Substitutions at the interface of a minibinder with TsaC

A glutamate on a strand of threonylcarbamoyl-AMP synthase TsaC, from Epsilonproteobacteria, marks the site studied here, offering a binder both its backbone and its charged side chain. All structures and outcomes that follow come from computer prediction, not from laboratory measurement.

Target sequence: MNPNLVYLVQTDTTVGFSSINDEKLSATKQRDKNQKNLKTVDSFNTLKEFTRIPKKYNKLVRNSKKSTFIYPNLSSFRVISKESHFFDFIKKFKILSSTSANKTKENFQYEYAINNSDVEVINNLGFFETTSSRIYKIGKNSLTRIR

Starting minibinder sequence: GRPRRVRVPQEELQEIAALLRRAMRRPSRATLEYGDIDIVAERDPDLDGYWARLTRPGALPARVFVEAD

Computed backbone of the complex, before any changes:
Amino acid sequence: MNPNLVYLVQTDTTVGFSSINDEKLSATKQRDKNQKNLKTVDSFNTLKEFTRIPKKYNKLVRNSKKSTFIYPNLSSFRVISKESHFFDFIKKFKILSSTSANKTKENFQYEYAINNSDVEVINNLGFFETTSSRIYKIGKNSLTRIR
Amino acid sequence: GRPRRVRVPQEELQEIAALLRRAMRRPSRATLEYGDIDIVAERDPDLDGYWARLTRPGALPARVFVEAD
């Protein structure tokens, strides 16, 4: 699998750009390379490989659904449910950086998305919008809902 | 101006995906046609799906990944 490809793929929330290469994904969105993108992961076990989950909230994170957690180092992660169609795509990668496939502050436009991706991922469902994830800021002794 | 990549409406992409899923049941590679589009596809050894390269006269190639059913 080429690590430098940007995939246009339906995620558990919306159609997005996903890549193994976080820096390339940031460049695609014209973001500062120091700004961290969301990481989508295939499981709680994978999540534990990439971030330290505060012990107080371990069960909460493990049992969460469609939730994004921002850790003290400002890295953010979302575990993709096995029931999501996106799980079938992400399971082989284990972890992918992810962002929405739209111009900042604009709705999804297919021409923009195709012009800024390397591979269009085709599934039976096509592209659609679903509900956004919940977002929490999580620390050793604090949990705050941001959205 | 410069040629653009092959563009296919979403309905036709779904038809191409269905053709690939049927053609790729056994072989690890196939060549297909859809109208004036030539398609070369290969099964991914790890992902459950097919890499497809779409070409059309006068356009740059497009790459798609078709997930299996």
């Amino acid at each position: 699998m080429n690590p430098n490809l940007v995939y246009l793929v339906q995620t558990d929330t919306t159609v997005g750009f996903s890549s193994i290469n976080d820096e390339k994904l940031s460049a695609t969105k014209q973001r500062d390379k120091n700004q961290k993108n969301l990481k989508t992961v295939d499981s709680f076990n994978t999540l534990k490989e990439f971030t330290r989950i505060p012990k107080k909230y371990n069960k909460l994170v493990r049992n969460s659904k469609k939730s994004t957690f921002i850790y003290p180092n400002l890295s953010s992660f979302r575990v993709i449910s096995k029931e999501s169609h996106f799980f079938d795509f992400i399971k082989k990668f284990k972890i992918l950086s992810s962002t929405s496939a739209n111009k900042t502050k604009e709705n999804f436009q297919y021409e923009y998305a195709i012009n800024n991706s390397d591979v269009e991922v085709i599934n039976n469902l096509g592209f659609f919008e679903t509900t956004s994830s919940r977002i929490y800021k999580i620390g050793k002794n604090s949990l705050t809902r941001i959205r | 101006g410069r040629p653009r990549r092959v563009r296919v409406p979403q309905e036709e992409l779904q038809e191409i995906a269905a053709l690939l899923r049927r053609a790729m049941r056994r072989p690890s590679r196939a060549t297909l046609e859809y109208g004036d589009i030539d398609i070369v596809a290969e099964r991914d050894p790890d992902l459950d799906g097919y890499w497809a390269r779409l070409t059309r006269p006068g356009a740059l190639p497009a790459r798609v990944f078709v997930e299996a059913d």

That glutamate is target Glu120. In the starting design, Arg63, Phe65 and Glu67 on the binder's fourth strand pair with the backbone of target Glu120 and Ile122. The binder's first helix lies alongside, with Gln10 hydrogen bonding to target Tyr110 and Glu120. Binder Arg5 and Arg7 reach the target between Glu111 and Ser117, while binder Leu47 and Trp51 cover a largely nonpolar patch around target Met1. Each trial modifies the incumbent, the best design so far, and is compared with it.

Trial 1 changes binder Leu47 to Arg and Glu67 to Arg, and comes out far behind in the prediction. In the incumbent, Leu47 rests against target Met1, Lys92 and Phe93, and Glu67 hydrogen bonds to target His85. The variant cannot be placed reliably, so its contacts are unknown. A positive charge may be unwelcome in a greasy patch beside a lysine, but either substitution could be responsible.

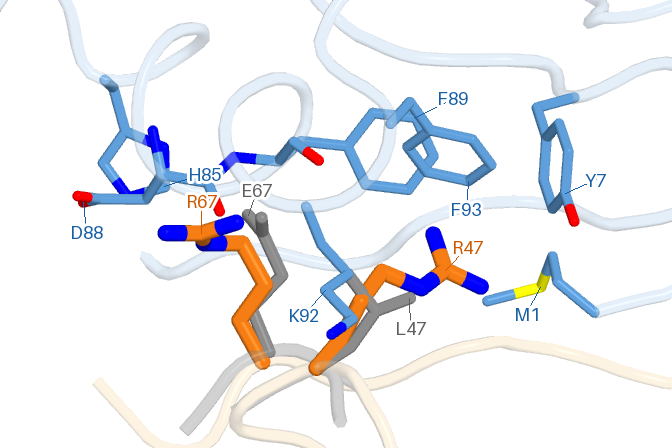
Leu47 to Arg and Glu67 to Arg, overlaid on the earlier pose near target Met1, His85, Lys92 and Phe93, with old side chains gray, new ones orange and target residues blue. In every panel, a dashed line is a polar contact in that particular model; the text goes by what most predictions agree on, which may be fewer bonds.

Trial 2, with binder Arg5 to Phe and Phe65 to Ile, also finishes far behind. Arg5 normally hydrogen bonds to the backbone of target Ile114 and Ser117, which a phenyl ring cannot do. Phe65 lies against target Val121, where the shorter, branched isoleucine may fit less well. Both explanations are inferences, since no dependable complex emerges.

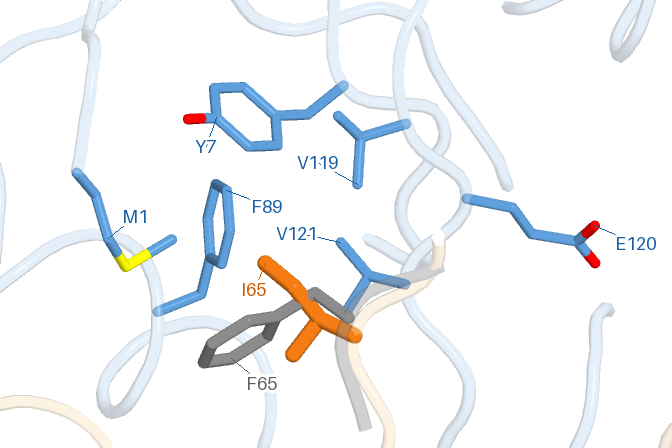
Phe65 to Ile, with target Phe89, Val119, Glu120 and Val121.

In trial 3, binder Arg5 to Thr and Arg21 to Ser put the design far behind in the prediction. The incumbent uses these arginines to reach the target backbone from a loop and target Asn124 from the first helix. Short hydroxyl side chains probably cannot span those distances, although the variant's position is too uncertain to show this.

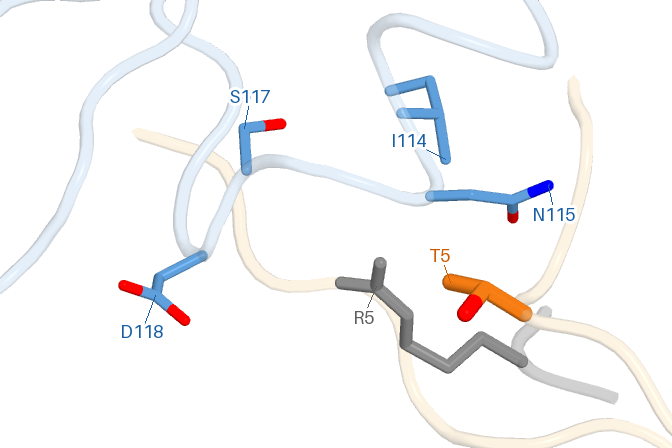
Arg5 to Thr, with target Ile114, Asn115, Ser117 and Asp118.

Trial 4 takes binder Val8 to Leu and Val66 to Tyr, and comes out behind. Loop position 8 only grazes target Tyr110 with either side chain, while the new tyrosine on the fourth strand makes fuller contact with target Ile122. Elsewhere, the hydrogen bonds from binder Gln10 to target Tyr110 and from binder Arg21 to target Asn124 disappear. The added bulk may shift the helix, costing more than the packing returns.

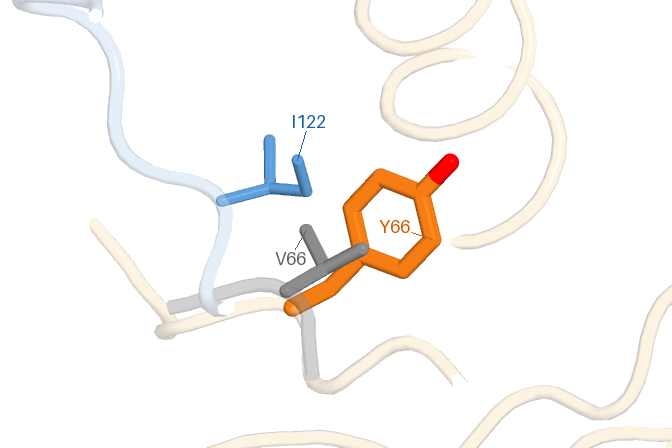
Val66 to Tyr, with target Ile122.

Binder Gln10 to Leu and Glu67 to Pro make up trial 5, which falls behind the incumbent. The model gives no trustworthy arrangement, but chemistry suggests likely costs. Leucine cannot reproduce the glutamine's hydrogen bonds to target Tyr110 and Glu120, and proline, lacking an amide hydrogen, is poorly suited to a strand position that pairs with target Ile122.

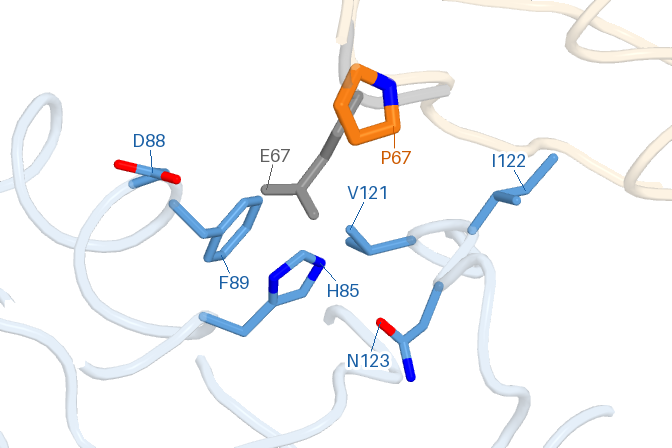
Glu67 to Pro, with target His85, Val121 and Ile122.

Trial 6 changes binder Arg63 to Asp and Val64 to Lys, and comes out ahead in the prediction. Position 63 keeps its backbone hydrogen bond with target Glu120 despite the charge reversal. Lys64 preserves the valine's contact with target Ile122, and also lies along Glu120 and forms a salt bridge with it. Lysine plausibly suits this spot by offering a hydrocarbon stem to the isoleucine and a charged tip to the glutamate, though Asp63 may contribute too. Both substitutions are carried forward.

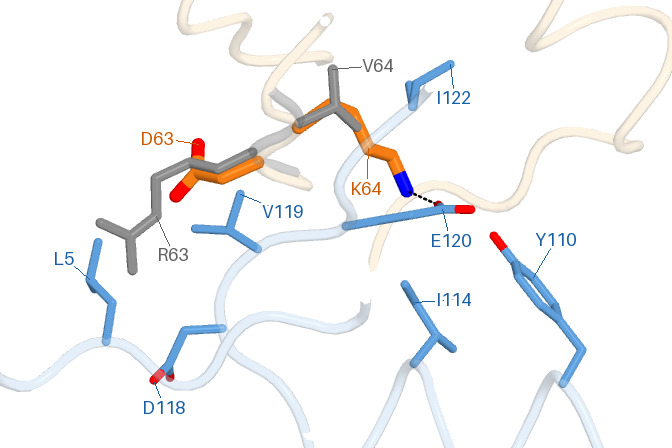
Arg63 to Asp and Val64 to Lys, with target Asp118, Val119, Glu120 and Ile122.

Trial 7, with binder Glu67 to Met and Asp69 to Asn, comes out far ahead of the new incumbent. Met67 gives up the hydrogen bond to target His85, retains the contact with Val121 and the backbone pairing with Ile122, and now packs against target Asp88, Phe89, Ile122 and Asn123. Binder Phe65 also gains contact with Phe89. Position 69 loses its hydrogen bond to target Asn124, and binder Lys64 keeps its salt bridge but no longer lies along Glu120.

A flexible, nonpolar side chain seems a better match for this partly hydrophobic surface, and removing negative charge near target Asp88 may help at either position. The credit cannot be divided, and both substitutions join the incumbent.

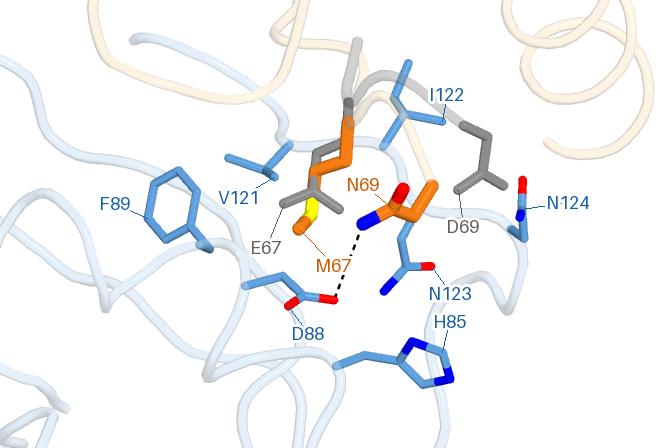
Glu67 to Met and Asp69 to Asn, with target His85, Asp88, Phe89, Val121 and Asn124.

In trial 8, binder Arg5 to His and Lys64 to Arg leave the design behind in the prediction. His5 makes no lasting contact where arginine bonds to the target backbone. Arg64 maintains the salt bridge with target Glu120, but neighboring binder Asp63 loses its backbone hydrogen bond to that residue. The lost loop contacts and looser strand pairing could each explain the result.

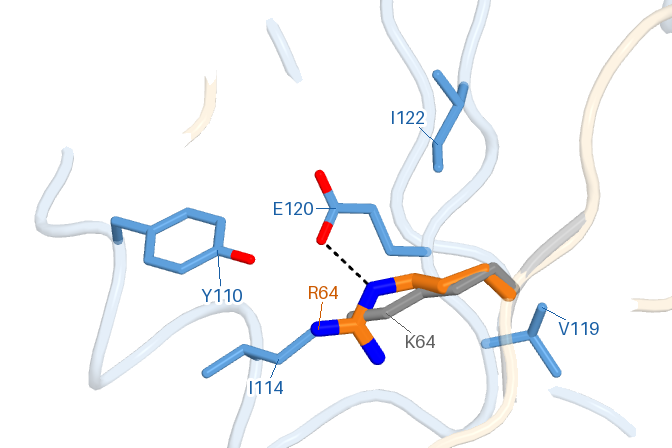
Lys64 to Arg, with target Tyr110, Glu120 and Ile122.

Trial 9 combines binder Arg5 to Val with Asn69 to Ser and likewise comes out behind. Valine has no side-chain donor for the backbone of target Ile114 and Ser117, and the binder's last residue stays at the fringe of the interface either way. Binder Gln10 and Phe65 also stop packing against target Tyr110 and Phe89, respectively. The contacts point toward position 5 without proving it.

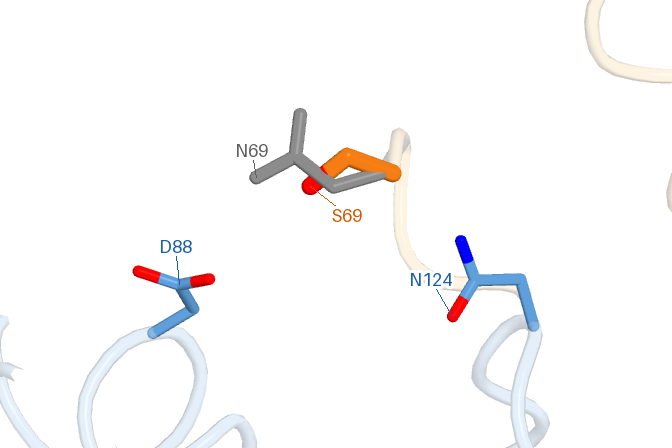
Asn69 to Ser, with target Asp88 and Asn124.

With binder Lys64 to Arg and Met67 to Tyr, trial 10 lands far behind in the prediction. Arg64 again holds the salt bridge. Tyr67 fits against target His85, Asp88, Phe89 and Val121 and hydrogen bonds to the His85 backbone, but the pairing with target Ile122 is gone. Binder Gln10 leaves target Tyr110 and Glu120 for the backbone of Asn123. The rigid ring may push the binder out of alignment, which new contacts fail to offset.

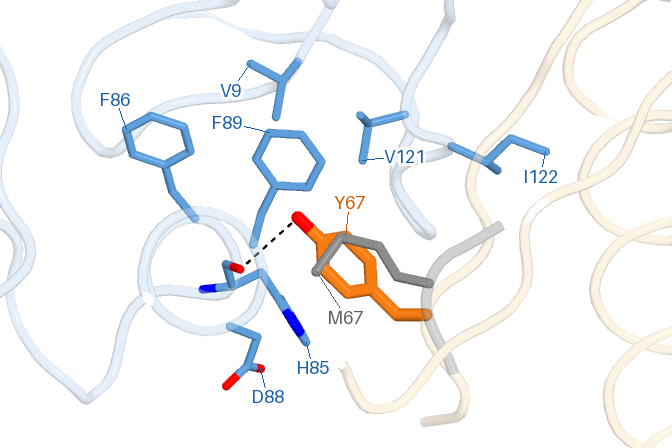
Met67 to Tyr, with target His85, Asp88, Phe89, Val121 and Ile122.

Trial 11 changes binder Arg7 to His and Trp51 to Phe, and ends behind the incumbent. Arg7 forms a salt bridge with target Glu111, lies on Ile114 and hydrogen bonds to Asn115; histidine trades these for contact with target Tyr110, which binder Gln10 loses. On the third strand, the smaller Phe51 still covers target Tyr7 and Val119 but misses Met1 and Leu5. Binder Asp44 picks up Met1, apparently without making up the difference.

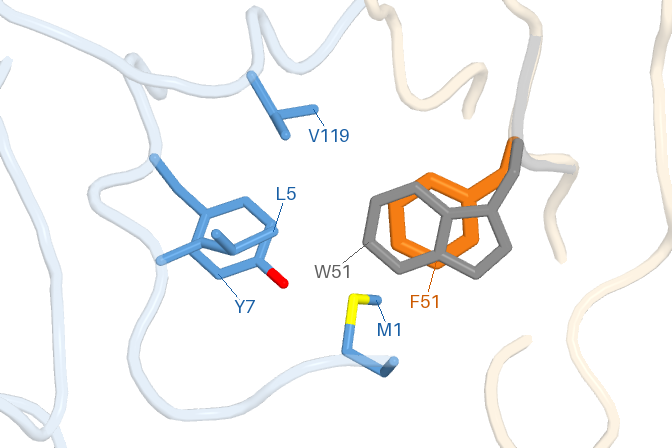
Trp51 to Phe, with target Met1, Leu5, Tyr7 and Val119.

Binder Gln10 to Leu and Trp51 to Met, in trial 12, come out far behind. No reliable binding geometry is predicted. Leucine removes the polar group that engages target Tyr110 and Glu120, and methionine probably covers less of the patch around target Tyr7 than the broad tryptophan ring does.

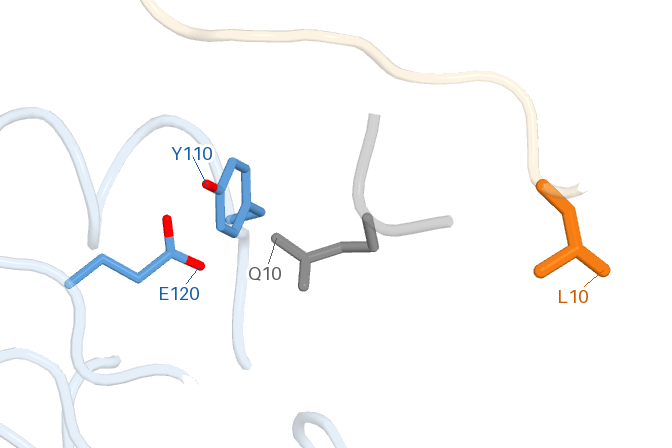
Gln10 to Leu, overlaid on the earlier pose, with target Tyr110 and Glu120.

Trial 13 pairs binder Arg5 to Met with Arg21 to Ser, and the prediction places it far behind. Met5 merely brushes target Ile114, suggesting that length without hydrogen bond donors is insufficient. Ser21 loses what is, in this incumbent, only a light touch on target Ile122 through Asn124. Binder Gln10 also parts from target Tyr110, and binder Phe65 from target Phe89, so some of the cost may be indirect.

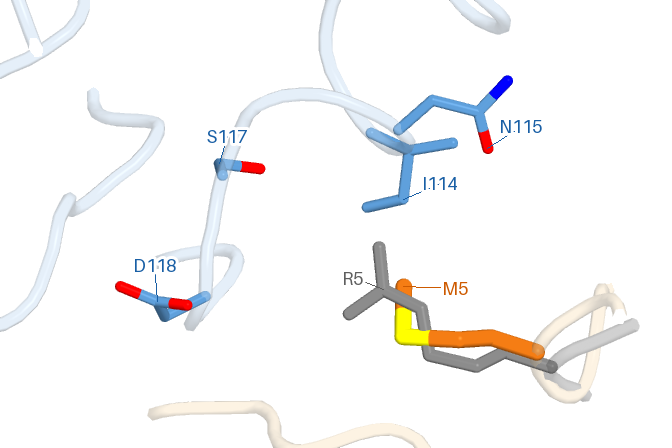
Arg5 to Met, with target Ile114, Asn115, Ser117 and Asp118.

In trial 14, binder Arg5 to Lys and Lys64 to Val come out behind. Lys5 keeps the positive charge yet only skims target Ser117 and Asp118, implying that the backbone bonds depend on arginine's guanidinium group. Val64, the starting residue, touches target Glu120 but cannot form a salt bridge. Binder Gln10 exchanges its usual hydrogen bonds for one to the backbone of target Phe127.

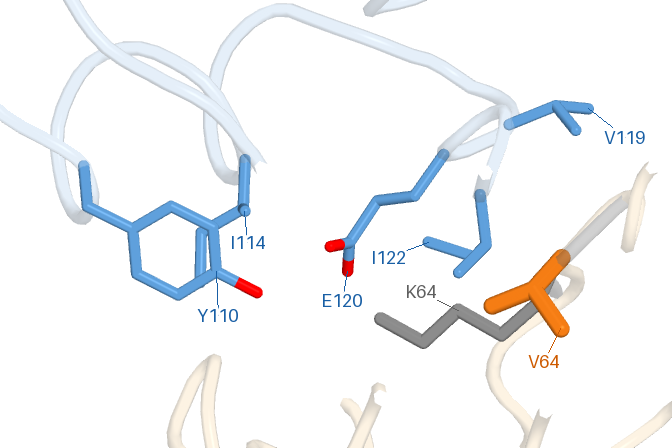
Lys64 to Val, with target Tyr110, Glu120 and Ile122.

Trial 15 takes binder Trp51 to Phe and Met67 to Glu, and falls far behind in the prediction. The variant has no well-defined placement on the target. Because Phe51 still yields a defined complex in trial 11, suspicion falls on returning a carboxylate to the vicinity of target Asp88 and Phe89, perhaps compounded by the smaller ring.

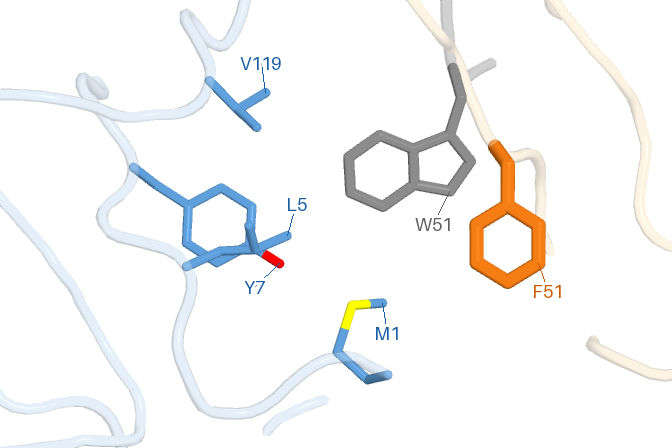
Trp51 to Phe, overlaid on the earlier pose, with target Met1, Leu5, Tyr7 and Val119.

Trial 16, with binder Arg7 to His and Asp63 to Lys, finishes behind. His7 again settles on target Tyr110 instead of Glu111, Ile114 and Asn115, and binder Gln10 again loses that tyrosine. Lys63 drops the backbone hydrogen bond with target Glu120, and binder Arg5 releases target Ser117. Positive charge alone is unlikely to explain the lost pairing, since the starting Arg63 supports it.

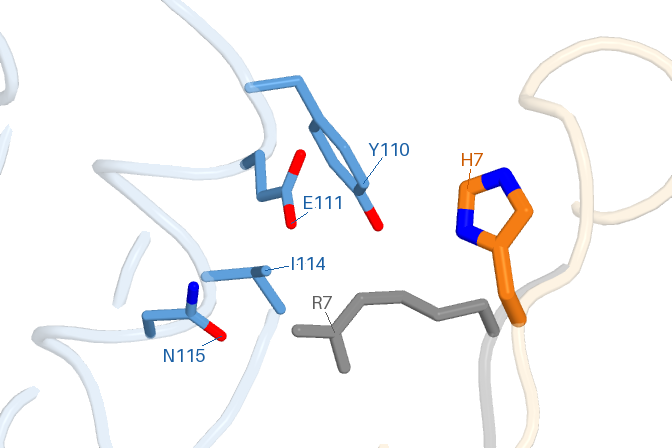
Arg7 to His, with target Tyr110, Glu111, Ile114 and Asn115.

Trial 17 changes binder Arg7 to Pro and Asp63 to Tyr, and comes out far behind in the prediction. Proline keeps none of the arginine's contacts with the target helix, whereas Tyr63 preserves the backbone bond with target Glu120. Position 7 is therefore the likelier cause, though it is not tested alone.

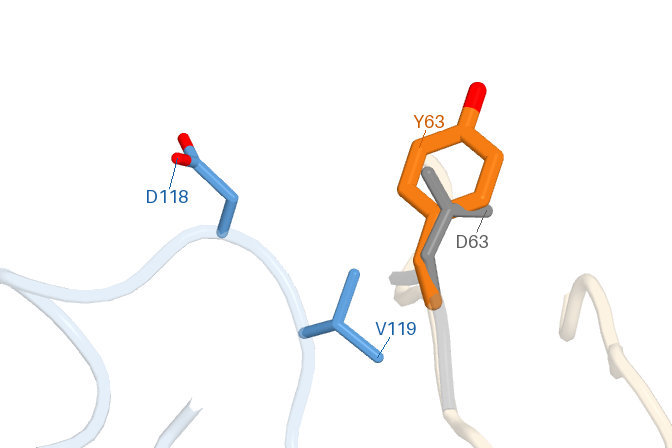
Asp63 to Tyr, with target Asp118 and Val119.

The best design overall is that of trial 7, which carries Arg63 to Asp, Val64 to Lys, Glu67 to Met and Asp69 to Asn. It comes out far ahead of the start, and its interface is predicted with confidence.

Final minibinder sequence: GRPRRVRVPQEELQEIAALLRRAMRRPSRATLEYGDIDIVAERDPDLDGYWARLTRPGALPADKFVMAN

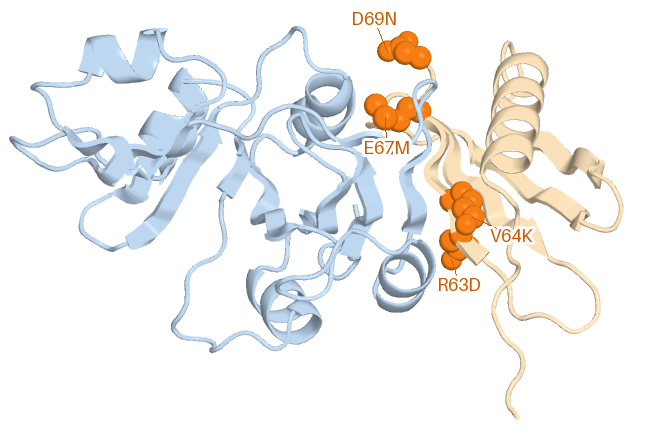
The whole final complex, with the target pale blue, the binder pale orange and side chains that differ from the start as orange spheres.

The predictions favor a binder strand that pairs with the backbone of target Glu120 and Ile122 through positions 63, 65 and 67. Along it, they favor lysine at 64 to meet Glu120, phenylalanine at 65 and flexible, nonpolar methionine at 67 against target Phe89 and Val121, and perhaps a neutral side chain at 69. Around the strand, the preferred binder keeps Arg5 for the target backbone, Arg7 for target Glu111 and Asn115, Gln10 for target Tyr110 and Glu120, and the hydrophobic Leu47 and Trp51 for the patch around target Met1.

Since every trial pairs substitutions, these preferences remain inferences. With that caution, the predictions argue against replacing either arginine at binder positions 5 and 7, making position 10 nonpolar, shrinking position 51, or putting a charge, a proline or a bulky ring at 67. They also disfavor extra packing that comes at the expense of strand pairing or the surrounding hydrogen bonds.